Point mutations in a nanobody against a hemerythrin-like domain

A phenylalanine projecting from a helix was the most distinctive residue of the binding site on the target, a hemerythrin-like domain-containing protein from a Nitrospirota bacterium. It lay in a patch of aromatic and aliphatic side chains bordered by charged ones. The binder was a 118-residue nanobody (VHH), and each mutant was made from and compared with the best design so far, called the reference. All structures, and all judgements of whether binding rose, fell or held steady, came from computation rather than measurement.

Target sequence: MRTIEWDDKFILKIEKLDDQHKEMFDLLRRLGETMGEKEGQSAIYDDLIDLAQTHFESEEEMMEQFGYSDYQLHTDEHNFLLEVASNFKEKLELKGQPMREGDMAFLLDWLEIHILGADKKLGEFLTGRGVK

Starting nanobody sequence: QVQLVESGGGLVQAGGSLRLSCVVSGSISGKYIVGWYRQAPGKQRELVAAIISSGITHYVDSVKGRFTISKDNAKKTVYLQMNSLKPEDTADYFCNLEALNRGYLNVWGQGTQVTVSS

Here is the predicted structure of the unmutated complex.
């Protein structure tokens, strides 16, 4: 099983965003600990969706404030996560189907690509403009 | 420079099948995700299926069991096999690539139209 932990490679140097990313990794780790059981997953999905929406709103507000040219592409990636997470929650609640190890690997790979790709690019843009 | 070209759309009767292709031009190394999306007239674009570089897939419930996403690394092609098509599957279908390829890439194809007649 792949280790689900925060790593310094994910640091953007934007304190609010880095803290939110750390919390996302913690929620995914806790979700992974519920593997194969439906009990407890629904509450963790709710927390993940709420955190993701808050985090994405924070990034989108910063992108709008500074006129970031890749706003739509970045927002498309956010919508992808929200759709996937909602689908997993729906499968649990309507069909009793808990998340499996492959589903977790999918989410972790997405998160790595998103943070090291789109978020790093945004972070470089923001830090270049003095955002902390 | 990486580009995506979709093909394989067309008109098909309900219950029929189509295979969409997304050909990736250019070099991709490292981790990536390819997603198939669709957009019906007057609706928002929605995810249909996705595949990551390791081969793990994700499907939305409305297509699970009917659609299969797959890849051919040698041909740099991602396929969407669509079986048991329904009129509600009518849409423009787009592929999207997100990759850590010399930094970061996010590219969309131009789309291919699928029309399912009753």
């Amino acid at each position: 099983m792949r280790t689900i932990e925060w790593d310094d490679k994910f640091i953007l140097k934007i304190e609010k965003l880095d803290d939110q990313h750390k919390e996302m990794f913690d929620l995914l780790r806790r979700l992974g600990e519920t593997m194969g059981e439906k009990e407890g997953q629904s509450a963790i999905y709710d927390d993940l969706i709420d955190l993701a929406q808050t985090h994405f709103e924070s990034e989108e507000e910063m992108m709008e404030q500074f006129g970031y040219s890749d706003y739509q592409l970045h927002t498309d990636e956010h919508n992808f996560l929200l759709e996937v997470a909602s689908n997993f929650k729906e499968k649990l609640e309507l069909k009793g189907q808990p998340m499996r190890e492959g589903d977790m690997a999918f989410l972790l790979d997405w998160l790595e690509i998103h943070i090291l790709g789109a978020d790093k690019k945004l972070g470089e843009f923001l830090t270049g403009r003095g955002v902390k | 420079q990486v580009q995506l070209v979709e093909s394989g759309g067309g008109l098909v009767q309900a219950g029929g099948s189509l295979r969409l292709s997304c050909v990736v031009s250019g070099s991709i190394s490292g981790k990536y995700i390819v997603g198939w999306y669709r957009q019906a007239p007057g609706k928002q674009r929605e995810l249909v299926a996705a595949i990551i570089s390791s081969g793990i897939t994700h499907y939305v419930d409305s297509v699970k069991g009917r659609f299969t996403i797959s890849k051919d690394n040698a041909k740099k092609t991602v396929y969407l096999q669509m079986n048991s098509l329904k009129p509600e599957d009518t849409a423009d279908y787009f592929c999207n690539l997100e990759a850590l390829n010399r930094g970061y890439l996010n590219v969309w194809g131009q789309g291919t139209q699928v029309t399912v007649s009753s």

Residues were numbered sequentially along each chain, not by an antibody numbering scheme.

The L100S mutation replaced a CDR3 leucine that lay against target I113 and L116. Modelled in complex with the target, the mutant was seemingly a stronger binder. The serine retained contact with L116. Elsewhere, binder Y104 reached target K121, while binder W108 parted from target D76. A smaller side chain may have let the loop settle differently against the helix, although the contacts alone did not establish this. L100S was carried forward.

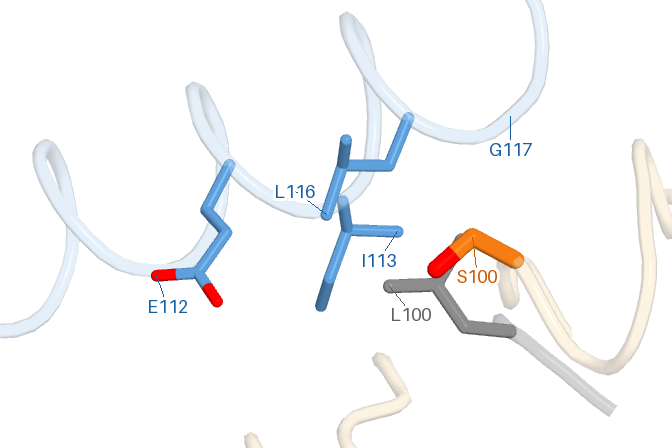
The L100S site, with the old side chain in gray, the new one in orange and target E112, I113, L116 and G117 in blue. Throughout, dashed lines are the polar contacts of just the one model drawn; the text follows the consensus of the predictions, so the two can differ.

In CDR2, I52F put an aromatic ring in place of an isoleucine that touched target F106 and D109. With this mutation, engagement of the target was predicted to be impaired. The phenylalanine kept both contacts and extended to target W110 and I113, but binder A50 lost target F106, and binder K31 no longer fitted closely against target D109. The ring probably made its new contacts at the expense of its neighbours. The isoleucine was retained.

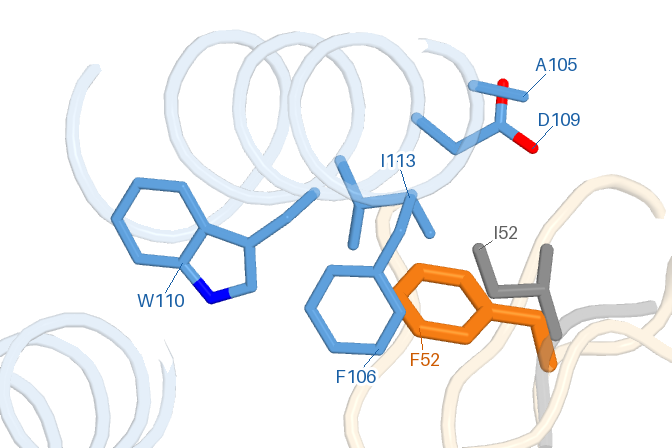
I52F beside target A105, F106, D109, W110 and I113.

K31R altered a CDR1 lysine that formed salt bridges with target D109 and E112, touched I113 and sat near the positively charged R2. Given K31R, the mutant was expected to fall far short of the reference in binding. The arginine preserved both salt bridges, but it came up against target R2 and lost its packing with E112. The salt bridge between binder D61 and target K95 also disappeared. Crowding of like charges may have contributed in this background, though the contacts did not clearly account for so large a loss. The mutation was discarded.

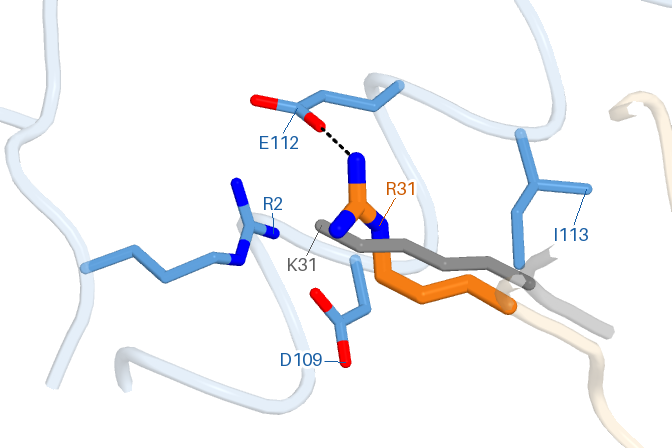
K31R with target R2, D109, E112 and I113.

E98L exchanged a CDR3 glutamate, which rested against target E77, for leucine. Predicted binding by this mutant surpassed that of the reference. The leucine still touched E77, and no other contact changed. The likely explanation was relief of repulsion between neighbouring carboxylates, with a neutral side chain of similar size filling the space. L100S+E98L became the reference.

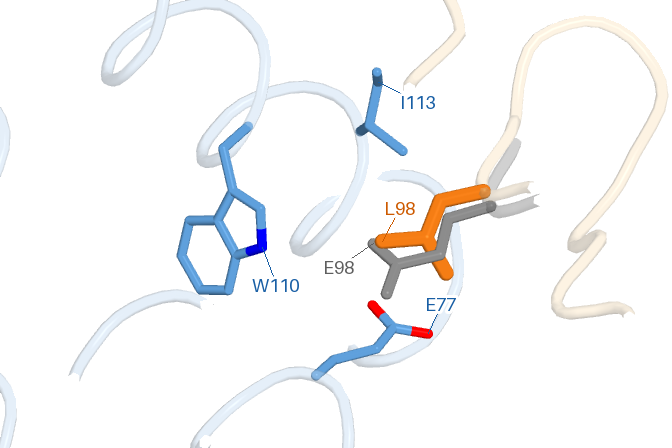
E98L with target E77, W110 and I113.

Y104F removed the hydroxyl from a CDR3 tyrosine that hydrogen-bonded to target E77 and lay against E77, G117, A118 and K121. The mutation was computed to render the nanobody neither more nor less potent as a binder. The phenylalanine lost both interactions with E77 but stayed on G117, A118 and K121. This suggested that the hydrogen bond brought little net benefit, as often happens when water can serve as an alternative partner. The reference kept its tyrosine.

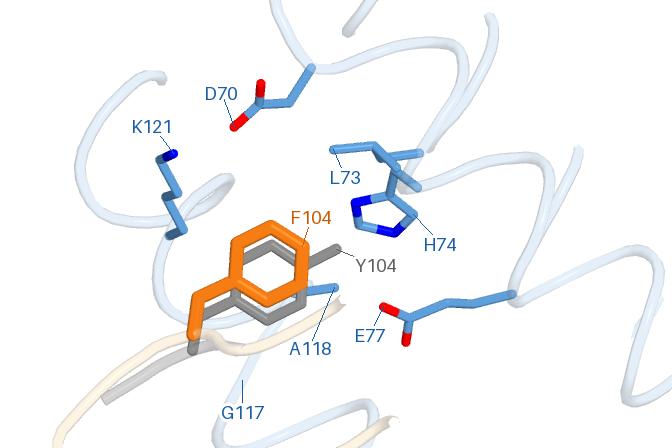
Y104F among target D70, L73, H74, E77, G117, A118 and K121.

H58F changed a CDR2 histidine that sat against target V84, N87, F88 and F106. According to the model, binding moved upward relative to the reference. The phenylalanine met the same residues, while binder L47 gained packing with target E83 and binder K31 lost packing with target E112, though not its salt bridge. Because these surroundings were largely nonpolar, a phenyl ring probably suited them better than an imidazole, whose nitrogens are costly to withdraw from water. The mutation was kept, making L100S+E98L+H58F the reference.

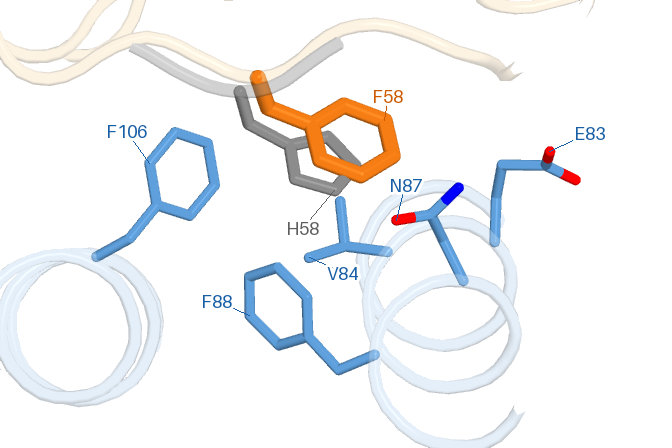
H58F with target E83, V84, N87, F88 and F106.

A50F enlarged a CDR2 alanine that contacted target F80 and F106. In the modelled complex, this mutant appeared no different as a binder. The ring added target V84, and nearby contacts shifted, with binder I33, I52 and L98 gaining target F106, A105 and F80, respectively. Against this, binder I52 lost target D109, binder F58 lost target F106, and binder D61 lost a hydrogen bond to target N87. The gains and losses apparently cancelled, and the alanine stayed.

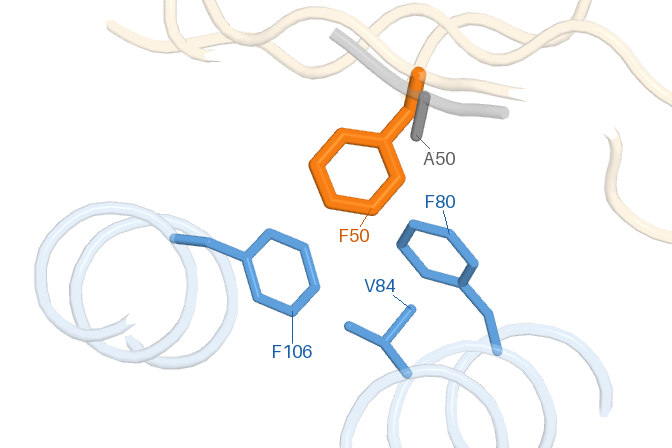
A50F with target F80, V84 and F106.

K31S shortened the CDR1 lysine, which in this reference paired with target D109 and E112 and leaned on D109 and I113. With serine there, engagement of the target was predicted to be severely impaired. Only the I113 contact survived at this position. Also lost were the packing of binder L47 with target E83 and the hydrogen bonds from binder D61 to target N87 and from binder S100 to the backbone of target I113. Loss of the salt bridges was the most plausible cause, seemingly outweighing any relief from removing a positive charge near target R2. The lysine was retained.

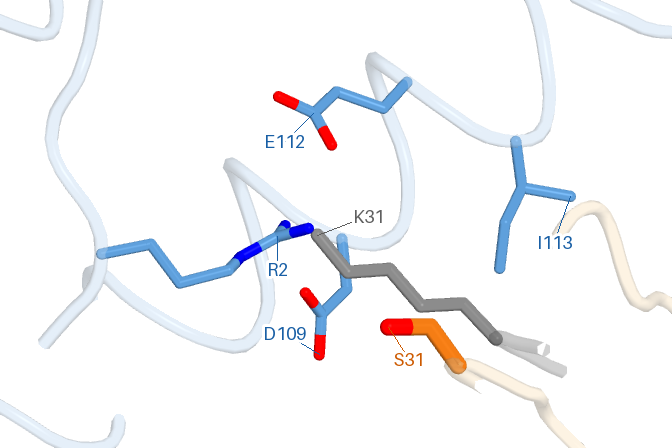
K31S with target R2, D109, E112 and I113.

K31R was then made in the L100S+E98L+H58F background, again replacing the lysine that bridged target D109 and E112. Here the mutant was expected to roughly equal the reference in binding. As before, the arginine kept the salt bridges and touched target R2. Hydrogen bonds from binder S100 and N106 to the backbones of target I113 and L73, respectively, were lost. Since the R2 contact occurred in both arginine mutants, it could not by itself explain the earlier large drop, and the effect of arginine may have depended on the rest of the interface. The mutation was not adopted.

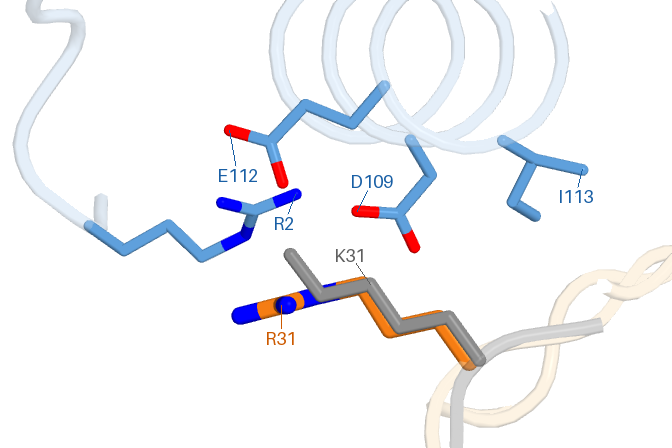
K31R shown alongside target R2, D109, E112 and I113.

L98M placed a longer, more flexible side chain at the CDR3 position where leucine touched target E77. Computed binding resembled that of the reference. The methionine kept E77 and also reached target W110 and I113, but binder Y104 disengaged from E77 and binder S100 lost its hydrogen bond to the I113 backbone. The result fitted the idea that being uncharged mattered more here than added reach. The leucine remained.

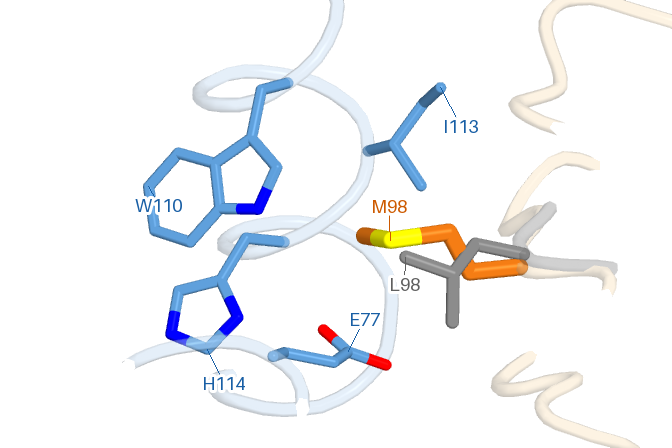
L98M with target E77, W110, I113 and H114.

Y104F was also revisited in the current reference, where the tyrosine still hydrogen-bonded to target E77 and rested on E77, G117, A118 and K121. The mutation left the nanobody about as potent in predicted binding. The ring gave up E77, held the other contacts and picked up target D70 and L73. Binder K31 regained packing with target E112, while binder S100 lost its hydrogen bond to the target backbone. The hydroxyl thus seemed dispensable in both backgrounds, but removing it offered no advantage, and the reference was unchanged.

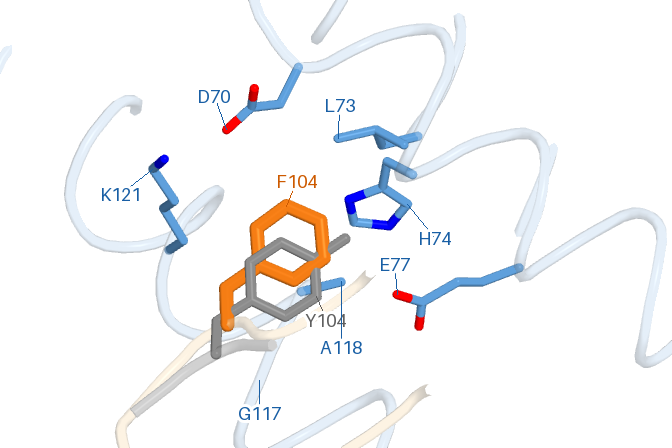
Y104F shown alongside target D70, L73, H74, E77, G117, A118 and K121.

I33Y introduced a tyrosine in CDR1, where isoleucine nestled against target F80, W110 and I113. In the model, binding moved sharply downward from the reference. The tyrosine touched F80 and W110 but not I113, whose backbone also lost its hydrogen bond with binder S100. Binder I56 shifted from target G102 to A105. A long, rigid ring with a polar tip probably fitted this hydrophobic spot poorly and disturbed the seating of the neighbouring loops. The mutation was discarded.

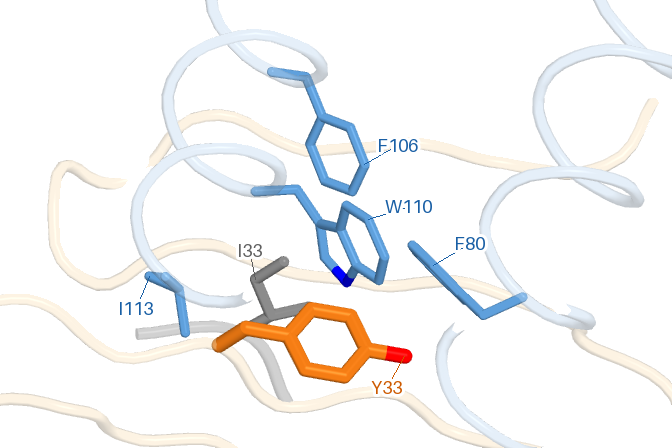
I33Y with target F80, F106, W110 and I113.

L98V trimmed the CDR3 leucine that lay against target E77. Modelled with the target, the mutant seemed to bind much as the reference did. The valine maintained that contact, and nothing else changed. The similar behaviour of leucine, methionine and valine supported the inference that the earlier gain at this position came from removing the negative charge. The leucine was kept.

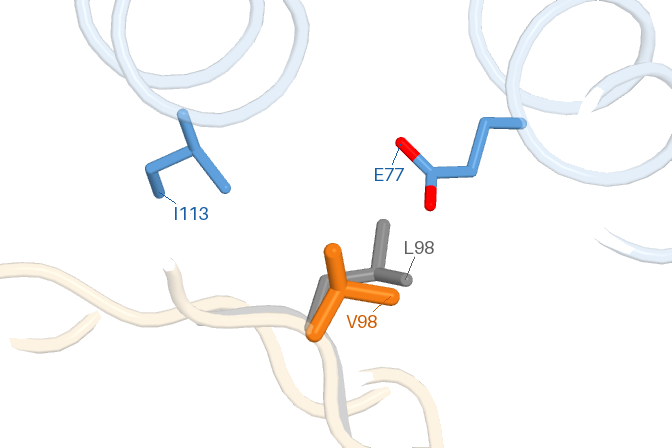
L98V with target E77 and I113.

Y59F took the hydroxyl off a CDR2 tyrosine that only grazed target N87. With this mutation, engagement of the target was predicted to be preserved. The phenylalanine was just as peripheral, so the hydroxyl presumably had little part in the interface. The mutation was not carried forward.

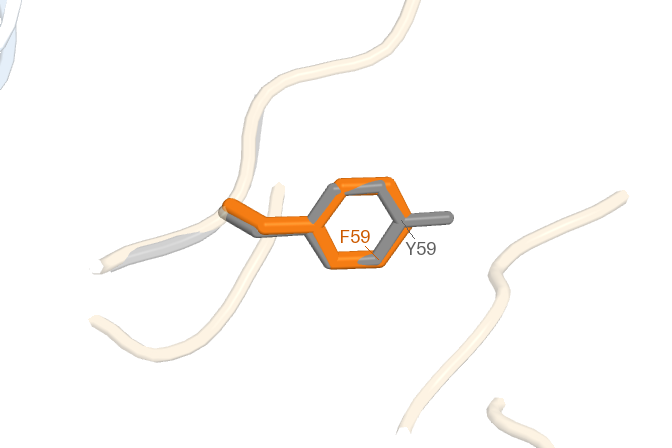
The Y59F site, with no target residue near enough to be drawn.

T57N swapped one small polar residue for another at a CDR2 position in marginal contact with target F106. Given T57N, the mutant was expected to be about level with the reference in binding. The asparagine likewise made only glancing contact with F106 and formed no new interaction, which probably explained the lack of effect. The threonine stayed.

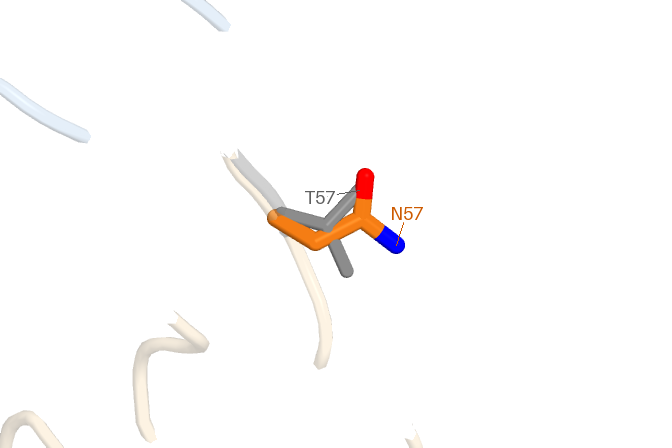
The T57N site, where no target residue lay close enough to be shown.

The best design overall was L100S+E98L+H58F. It was predicted to bind far better than the starting nanobody, and its interface was modelled with confidence.

Final nanobody sequence: QVQLVESGGGLVQAGGSLRLSCVVSGSISGKYIVGWYRQAPGKQRELVAAIISSGITFYVDSVKGRFTISKDNAKKTVYLQMNSLKPEDTADYFCNLLASNRGYLNVWGQGTQVTVSS

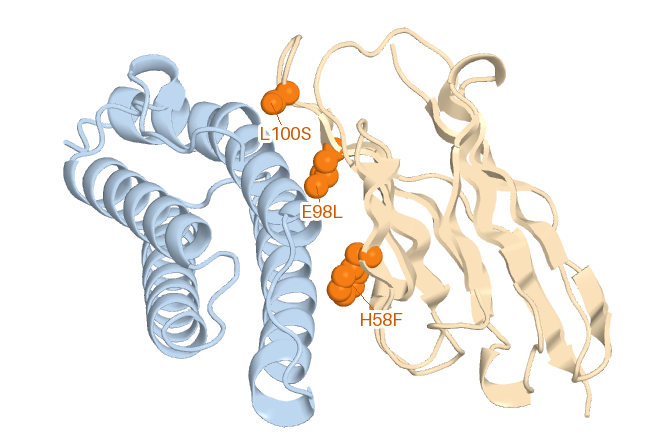
The whole final complex, with the target in pale blue, the nanobody in pale orange and the side chains that differ from the start as orange spheres.

Taken together, the predictions favored a binder that covered the target's hydrophobic patch with nonpolar side chains of suitable size. Binder position 58 did better with phenylalanine than histidine against target V84, F88 and F106. Position 33, facing target F80, W110 and I113, and position 52, facing target F106 and D109, both favored isoleucine over the aromatic residue tried. Position 50 accepted alanine or phenylalanine, so reaching more target residues was not in itself an advantage.

Around that patch, the predictions favored charges suited to the target's acidic residues. Binder position 31 called for a positive side chain to pair with target D109 and E112, with lysine more dependable than arginine. Position 98, beside target E77, called for an uncharged one, and leucine, methionine and valine served alike. Serine was preferred to leucine at position 100, either tyrosine or phenylalanine suited position 104, and the conservative changes at 57 and 59 made no evident difference. The features to avoid for predicted binding were an acid next to target E77, loss of the positive charge at binder position 31, and bulky rings at binder positions 52 and especially 33.